This site on the YjcQ protein mixes two kinds of chemistry. Its helices display nonpolar side chains, which favor being covered, among lysines and an arginine, which need water or a polar partner. A binder has to accommodate both. Nothing here has been assayed: all structures and effects on binding come from a model.

Target sequence: MENFKVIYRILNILEKAMDYDEFDMNSISAETMKISEARWIKLMMLLSKEGYIDGVIIKQSLDGEYAMSVSSPQITLKGLEYLEENSLMKKAAKLAKGIAEII

Starting design, a 70-residue minibinder: SRPIDKLTKEQQEQFRAVLIFLFGSEEEVQRRSSEEAAEDLSIVVYEIEGVPKSETFEKFKKLIEELKAQ

Every replacement is made in the binder. Each trial is compared with the reference, which begins as the starting design and changes whenever a variant outperforms it in silico.

## Trial 1: position 18

Val18, in the binder's first helix, rests against the target's Ala92 and Leu95. What does the extra carbon of V18I do?

Predicted affinity holds about level, and the reference stays. Ile18 keeps those contacts and also reaches the target's Ala96. There seems to be room for a larger side chain, but little reward for filling it.

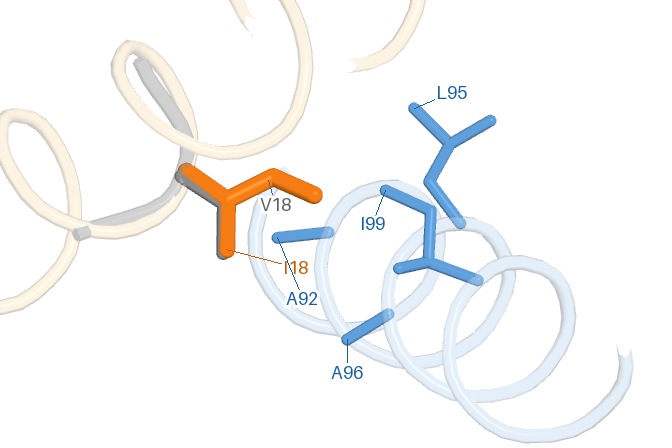
V18I beside the target's Ala92, Leu95, Ala96 and Ile99, with the old side chain gray, the new one orange and target residues blue. Here and below, any dashes link polar atoms that lie close in one sampled model; the text counts only contacts that most of the models share.

## Trial 2: positions 15, 22 and 60

The binder's Phe15 lies against the target's Ile99, Leu22 against its Met1, and Phe60 against its Ala96 and Ala100. How does F15V+L22W+F60V fare?

Predicted affinity falls steeply, and the variant is dropped. The model cannot place it on the target with confidence. Shrinking both rings could leave cavities, and tryptophan could crowd its neighbors, but these effects cannot be separated.

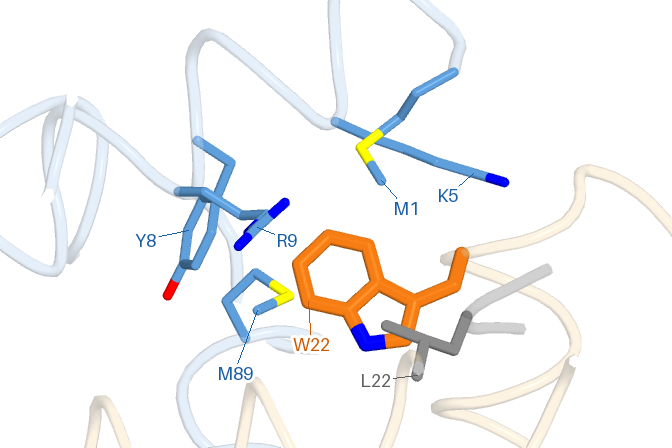
L22W with the target's Met1, Lys5, Tyr8, Arg9 and Met89.

## Trial 3: positions 3, 21 and 31

The binder's Pro3 touches the target's Ile103. Phe21 meets the target's Lys5, Leu88, Met89 and Ala92, with a backbone hydrogen bond to that lysine, while Arg31 has no lasting partner on the target. What comes of P3V+F21Y+R31K?

It comes out ahead in the prediction and becomes the reference. Val3 and Tyr21 keep their predecessors' contacts, and Lys31 remains unengaged. Tyrosine preserves the aromatic ring, but the contacts do not explain the gain, and no single replacement can claim it.

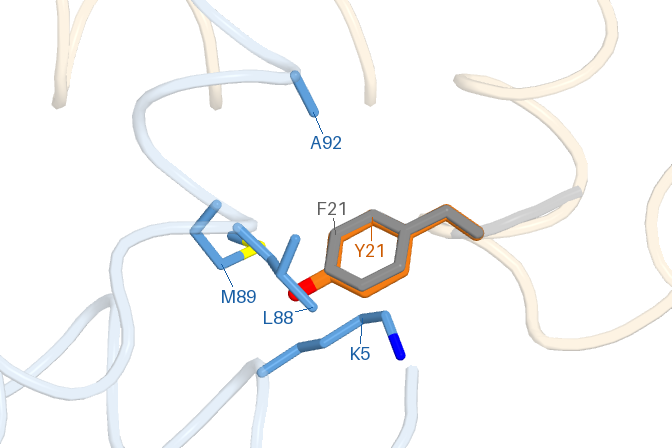
F21Y among the target's Lys5, Leu88, Met89 and Ala92.

## Trial 4: positions 6, 15 and 22

The binder's Lys6, Phe15 and Leu22 touch the target's Ile103, Ile99 and Met1, respectively. What happens with K6I+F15N+L22E?

The result is a large predicted loss, so the reference stands. No reliable complex emerges. Asparagine and glutamate put polar groups where nonpolar side chains met the target, and burying them may be costly, though Ile6 could also contribute.

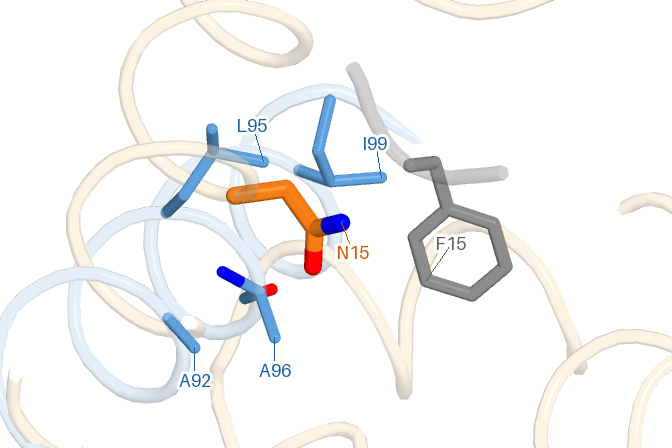
F15N laid onto the earlier design's pose, near the target's Ala92, Leu95, Ala96 and Ile99.

## Trial 5: position 13

The binder's Glu13 is in the first helix but makes no persistent contact with the target. Does reversing its charge with E13K matter?

Predicted affinity is essentially unchanged, and the replacement is not kept. Lys13 finds no partner either. The position probably faces solvent, where either charge is comfortable.

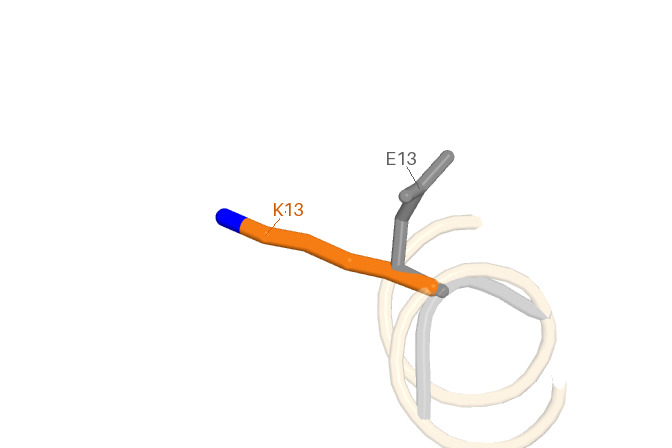
E13K, with no target residue near enough to draw.

## Trial 6: position 8

The binder's Thr8 sits in the loop before the first helix, without regular contact with the target. What is the effect of T8S?

The prediction is a draw, leaving the reference in place. Ser8 also stays clear of the target. It keeps the hydroxyl, and the lost methyl apparently contributes little.

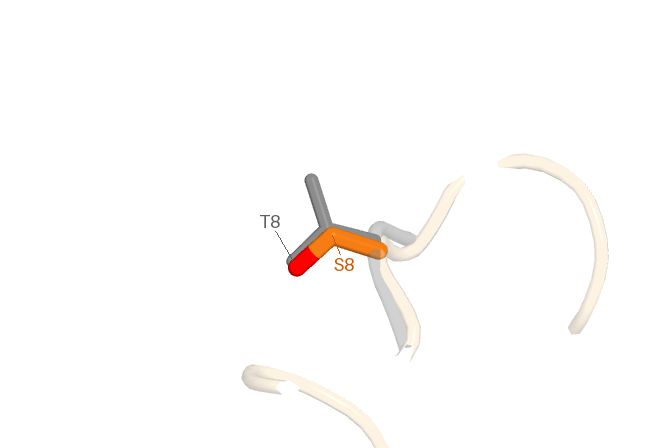
T8S, with no target residue within drawing range.

## Trial 7: position 44

Val44, in the binder's third helix, leans on the target's Met89. How does lengthening it with V44I turn out?

Predicted affinity rises, and this variant is the new reference. Ile44 lightly brushes the target's Met1, Arg9, Met89 and Ala93. The added carbon may fill the space among them more fully, although such faint contacts make that explanation tentative. As the only replacement, it earns the credit.

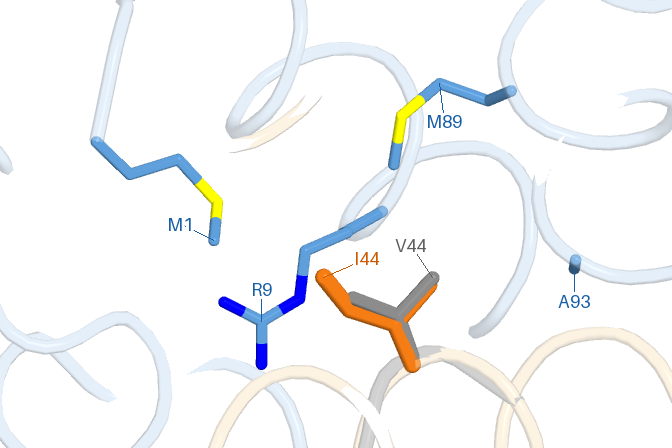
V44I among the target's Met1, Arg9, Met89 and Ala93.

## Trial 8: positions 14, 48 and 60

The binder's Gln14 touches the target's Leu95, Ile48 nestles among its Tyr8, Met89, Lys90 and Ala93, and Phe60 covers its Ala96 and Ala100. Where does Q14R+I48L+F60Y land?

It comes out behind in the prediction and is set aside. All three positions keep their partners. Leu48 adds contact with the target's Asn12 and a backbone hydrogen bond with its Lys90, and Tyr60 hydrogen-bonds to the backbone of its Ala96. Elsewhere, the binder's Ile44 settles against the target's Met89, while Gln11 loses the target's Ile99. The contacts do not explain the loss, a reminder that new hydrogen bonds guarantee nothing.

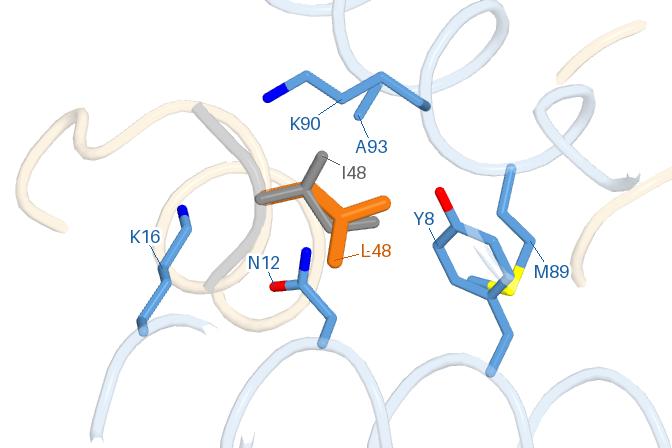
I48L with the target's Tyr8, Asn12, Lys16, Met89, Lys90 and Ala93.

## Trial 9: position 60

The binder's Phe60 spans the target's Ala96 and Ala100. What does F60Y do by itself?

Predicted affinity hardly moves, and phenylalanine stays. Tyr60 covers both alanines and again hydrogen-bonds to the backbone of the target's Ala96. That bond may only repay the cost of taking the hydroxyl out of water. The previous trial's loss therefore probably comes from Q14R, I48L or the combination.

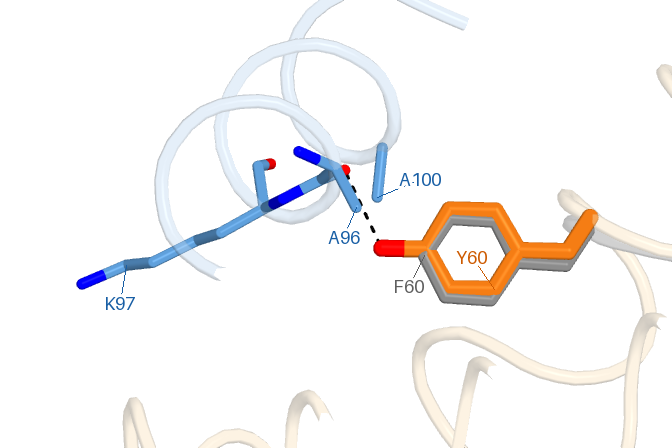
F60Y beside the target's Ala96, Lys97 and Ala100.

## Trial 10: positions 22, 44 and 47

In the reference, Leu22 meets the target's Met89, and Ile44 skims its Met1, Arg9, Met89 and Ala93. The binder's Glu47 forms a salt bridge with the target's Arg9, makes a backbone hydrogen bond with its Asn12 and touches its Ile13. What follows from L22H+I44P+E47S?

The variant underperforms badly in silico and is discarded. Its position on the target is uncertain. Proline tends to disrupt a helix, serine cannot form the salt bridge, and histidine is more polar than leucine, so any of them could be responsible.

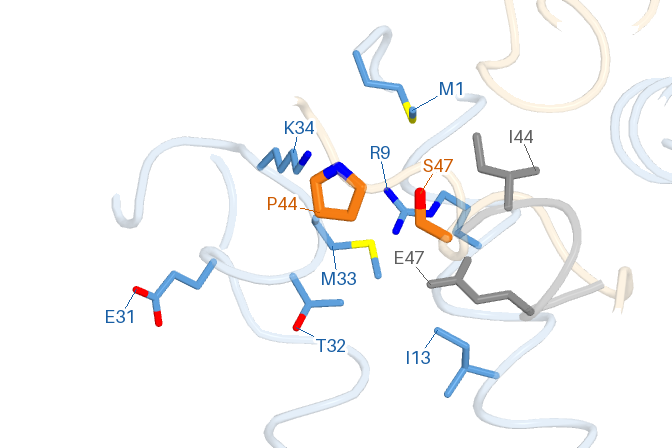
E47S and I44P laid onto the earlier design's pose, near target residues including Met1, Arg9, Ile13 and Met33.

## Trial 11: positions 4, 30 and 43

The binder's Ile4 and Gln30 have no consistent contact with the target, and Ile43 only grazes the target's Arg9. What does I4L+Q30K+I43Q bring?

Predicted affinity increases, and the variant takes over as the reference. Leu4 and Lys30 remain unengaged. Gln43 lightly touches the target's Arg9 and Thr32, and the neighboring Ile44 now rests firmly against that arginine. An amide may suit this polar edge better than a hydrocarbon, but the gain belongs to the set.

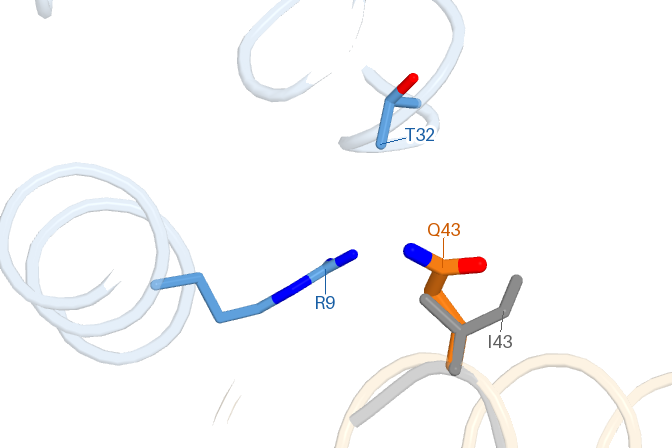
I43Q near the target's Arg9 and Thr32.

## Trial 12: positions 15, 32 and 41

The binder's Phe15 contacts the target's Ile99, Arg32 just reaches its Met1, and Leu41 sits against its Ala96. How does F15L+R32Q+L41E compare?

Predicted affinity decreases sharply, and the reference is retained. The model finds no convincing way to dock the variant. Glu41 would bring a charge against a nonpolar patch, and Leu15 may fill less space than the ring did. Neither explanation is tested alone.

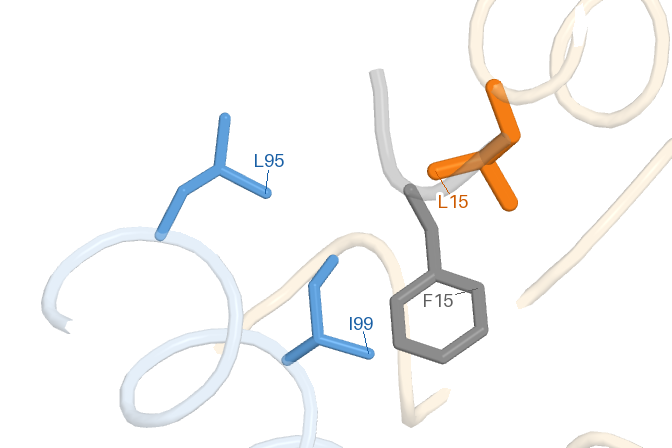
F15L laid onto the earlier design's pose, beside the target's Leu95 and Ile99.

## Trial 13: positions 21, 45 and 47

The binder's Tyr21 lies among the target's Lys5, Leu88, Met89 and Ala92, and Val45 touches its Lys97. Glu47 engages the target's Arg9, Asn12 and Ile13. Each replacement in Y21F+V45I+E47D stays within a chemical family, so what is the result?

It finishes far behind in the prediction and is not adopted. Phe21 keeps the ring's contacts. Ile45 shifts to the target's Ala96, which the binder's Leu41 loses, while Leu22 picks up the target's Ala92. Asp47 still pairs with the target's Arg9, but its backbone hydrogen bond moves from the target's Asn12 to Lys16. A shorter acid and a bulkier residue 45 may together unsettle the third helix, though the lost hydroxyl could matter too.

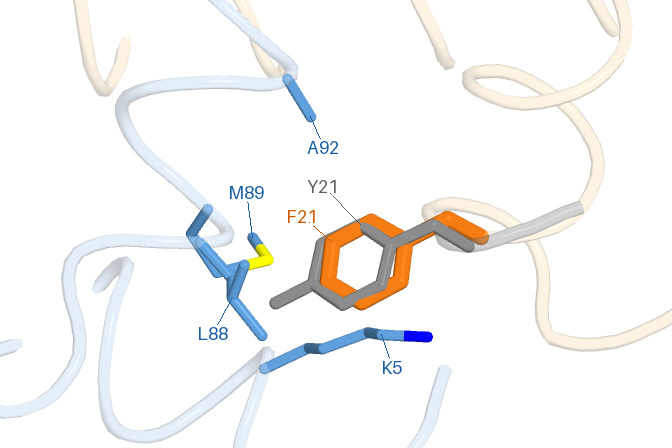
Y21F among the target's Lys5, Leu88, Met89 and Ala92.

## Trial 14: positions 21, 44 and 63

The binder's Tyr21 covers the patch around the target's Leu88 and Met89, Ile44 rests on its Arg9, and Leu63 meets its Ile103. What is the outcome of Y21K+I44A+L63D?

A heavy predicted loss rules the variant out. No dependable binding arrangement is found. Two largely nonpolar side chains become charged and another is cut to a methyl, which plausibly weakens packing in several places at once.

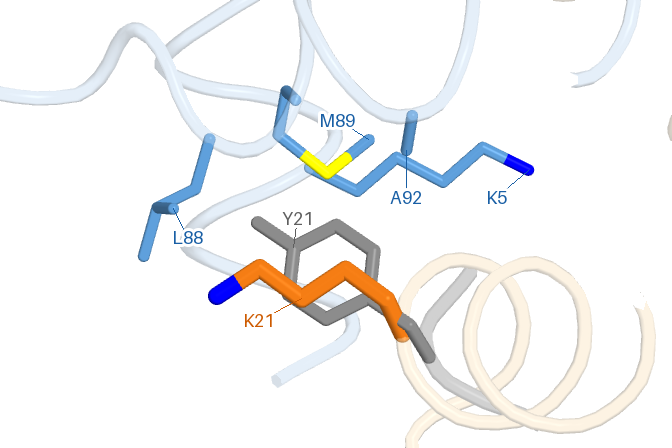
Y21K with the target's Lys5, Leu88, Met89 and Ala92.

## Trial 15: positions 24, 39 and 49

The binder's Gly24 and Glu39 make glancing contact with the target's Glu2 and Lys34, respectively. Glu49 forms salt bridges with the target's Lys90 and Lys97 and lies along its Ala93 and Lys94. How does G24M+E39R+E49Q perform?

Predicted affinity falls a long way, and the reference holds. Met24 rests against the target's Glu2, Arg39 has no stable partner, and Gln49 keeps its packing but loses the salt bridges. Removing two acids and adding a base probably suits this lysine-rich surface poorly. Replacing a loop glycine may also strain the binder.

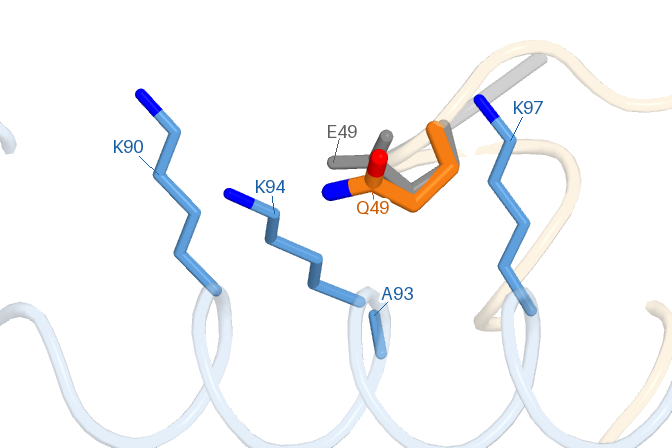
E49Q beside the target's Lys90, Ala93, Lys94 and Lys97.

## Trial 16: positions 21, 47 and 51

The binder's Tyr21 occupies the patch beside the target's Met89, Glu47 pairs with its Arg9, and Val51 touches its Lys97. What does the model make of Y21Q+E47I+V51A?

The variant underperforms by a wide margin in silico and goes no further. The modelled complex is too uncertain to yield contacts. Losing an aromatic ring and a salt bridge together is a plausible cause, and the smaller Ala51 may add to it.

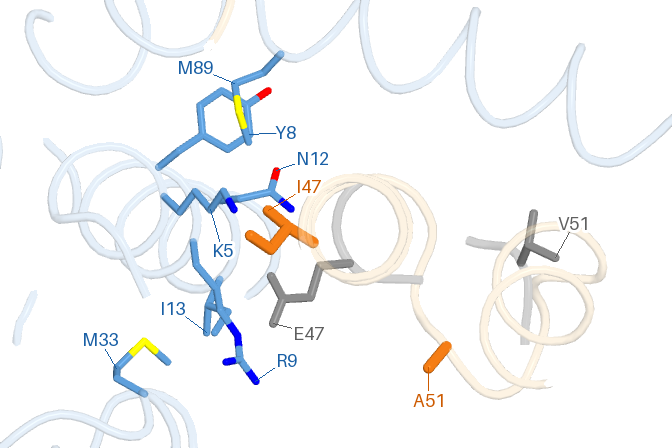
E47I and V51A, with target residues including Tyr8, Arg9, Asn12 and Ile13.

## Trial 17: positions 39, 40 and 47

The binder's Glu39 brushes the target's Lys34, Asp40 forms a salt bridge with that lysine, and Glu47 forms one with the target's Arg9. What happens under E39Q+D40E+E47F?

The predicted loss is large, so nothing carries forward. None of the new side chains keeps hold of the target, even the still acidic Glu40. The binder's Ile44 loses the target's Arg9, and Tyr21 gives up the target's Lys5 while gaining a hydrogen bond to the backbone of its Met89. The salt bridges may help position the whole binder.

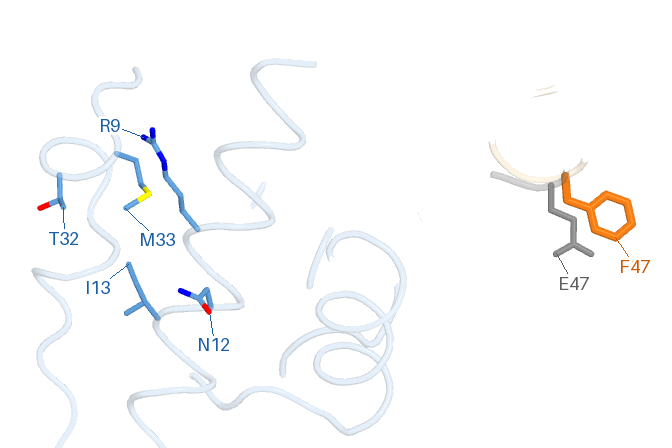
E47F near the target's Arg9, Asn12, Ile13, Thr32 and Met33.

## Trial 18: position 21

The binder's Tyr21 touches the target's Lys5, Leu88, Met89 and Ala92, with a backbone hydrogen bond to the lysine. What does Y21R do alone?

Predicted affinity decreases greatly, and tyrosine stays. Arg21 only skims the target's Leu88 and Ala92, and the binder's Gln11 loses the target's Ile99. A flexible cation probably covers this nonpolar patch poorly and may be repelled by the target's Lys5. The poor predictions for variants carrying lysine or glutamine here also fit a preference for a ring.

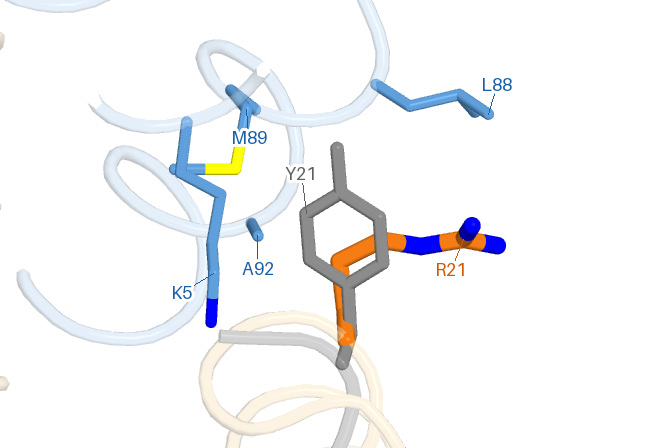
Y21R with the target's Lys5, Leu88, Met89 and Ala92.

## Trial 19: position 7

Leu7, in the binder's opening loop, contacts the target's Ile99, Ile102 and Ile103. What does introducing a charge with L7E do?

Predicted affinity stays about the same, and the reference is unchanged. Glu7 leaves those isoleucines, and the binder's Val3 and Lys6 also release the target's Ile103, while Leu22 gains the target's Ala92. The loop can apparently move away at little cost, which suggests that its contacts are peripheral.

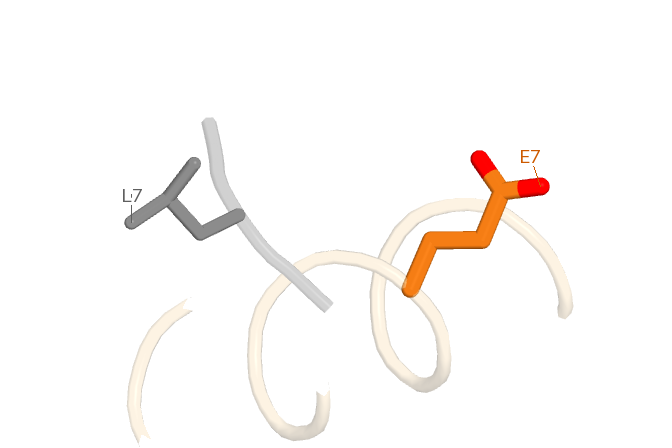
L7E, with the old binder laid onto the new pose and no target residue close enough to draw.

## The resulting design

The best design overall is the reference from trial 11, which carries P3V+I4L+F21Y+Q30K+R31K+I43Q+V44I. It comes out far ahead of the starting design in the prediction, with a confidently modelled interface.

Final sequence: SRVLDKLTKEQQEQFRAVLIYLFGSEEEVKKRSSEEAAEDLSQIVYEIEGVPKSETFEKFKKLIEELKAQ

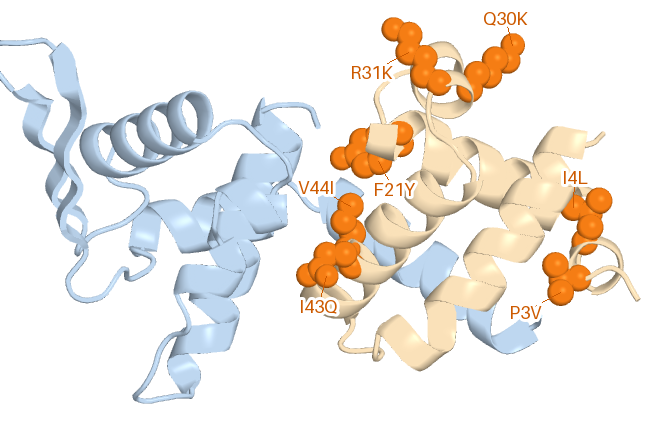
The whole final complex, with the target pale blue, the binder pale orange and side chains that differ from the start as orange spheres.

## What this target wants

The predictions favor an aromatic ring at binder position 21, against the target's Lys5, Leu88, Met89 and Ala92, and isoleucine over valine at position 44, near its Arg9. Single replacements support both preferences. Binder position 18 accepts valine or isoleucine, and position 60 accepts phenylalanine or tyrosine over the target's alanines. The binder's Phe15, Leu22, Leu41, Ile48 and Leu63 supply further nonpolar contact and look worth keeping, although they are only ever changed alongside other residues.

With the same caveat, the predictions favor acids facing the target's basic residues: Asp40 opposite Lys34, Glu47 opposite Arg9, and Glu49 opposite Lys90 and Lys97. Every variant that replaces Glu47 shows a large predicted loss, including the one with aspartate, so reach may matter as well as charge.

Binder positions 7, 8 and 13 tolerate the replacements tried. What the predictions advise against is arginine at position 21 and, less directly, shrinking the central nonpolar side chains, making them polar or charged, putting proline in the third helix, or removing the acids that pair with the target.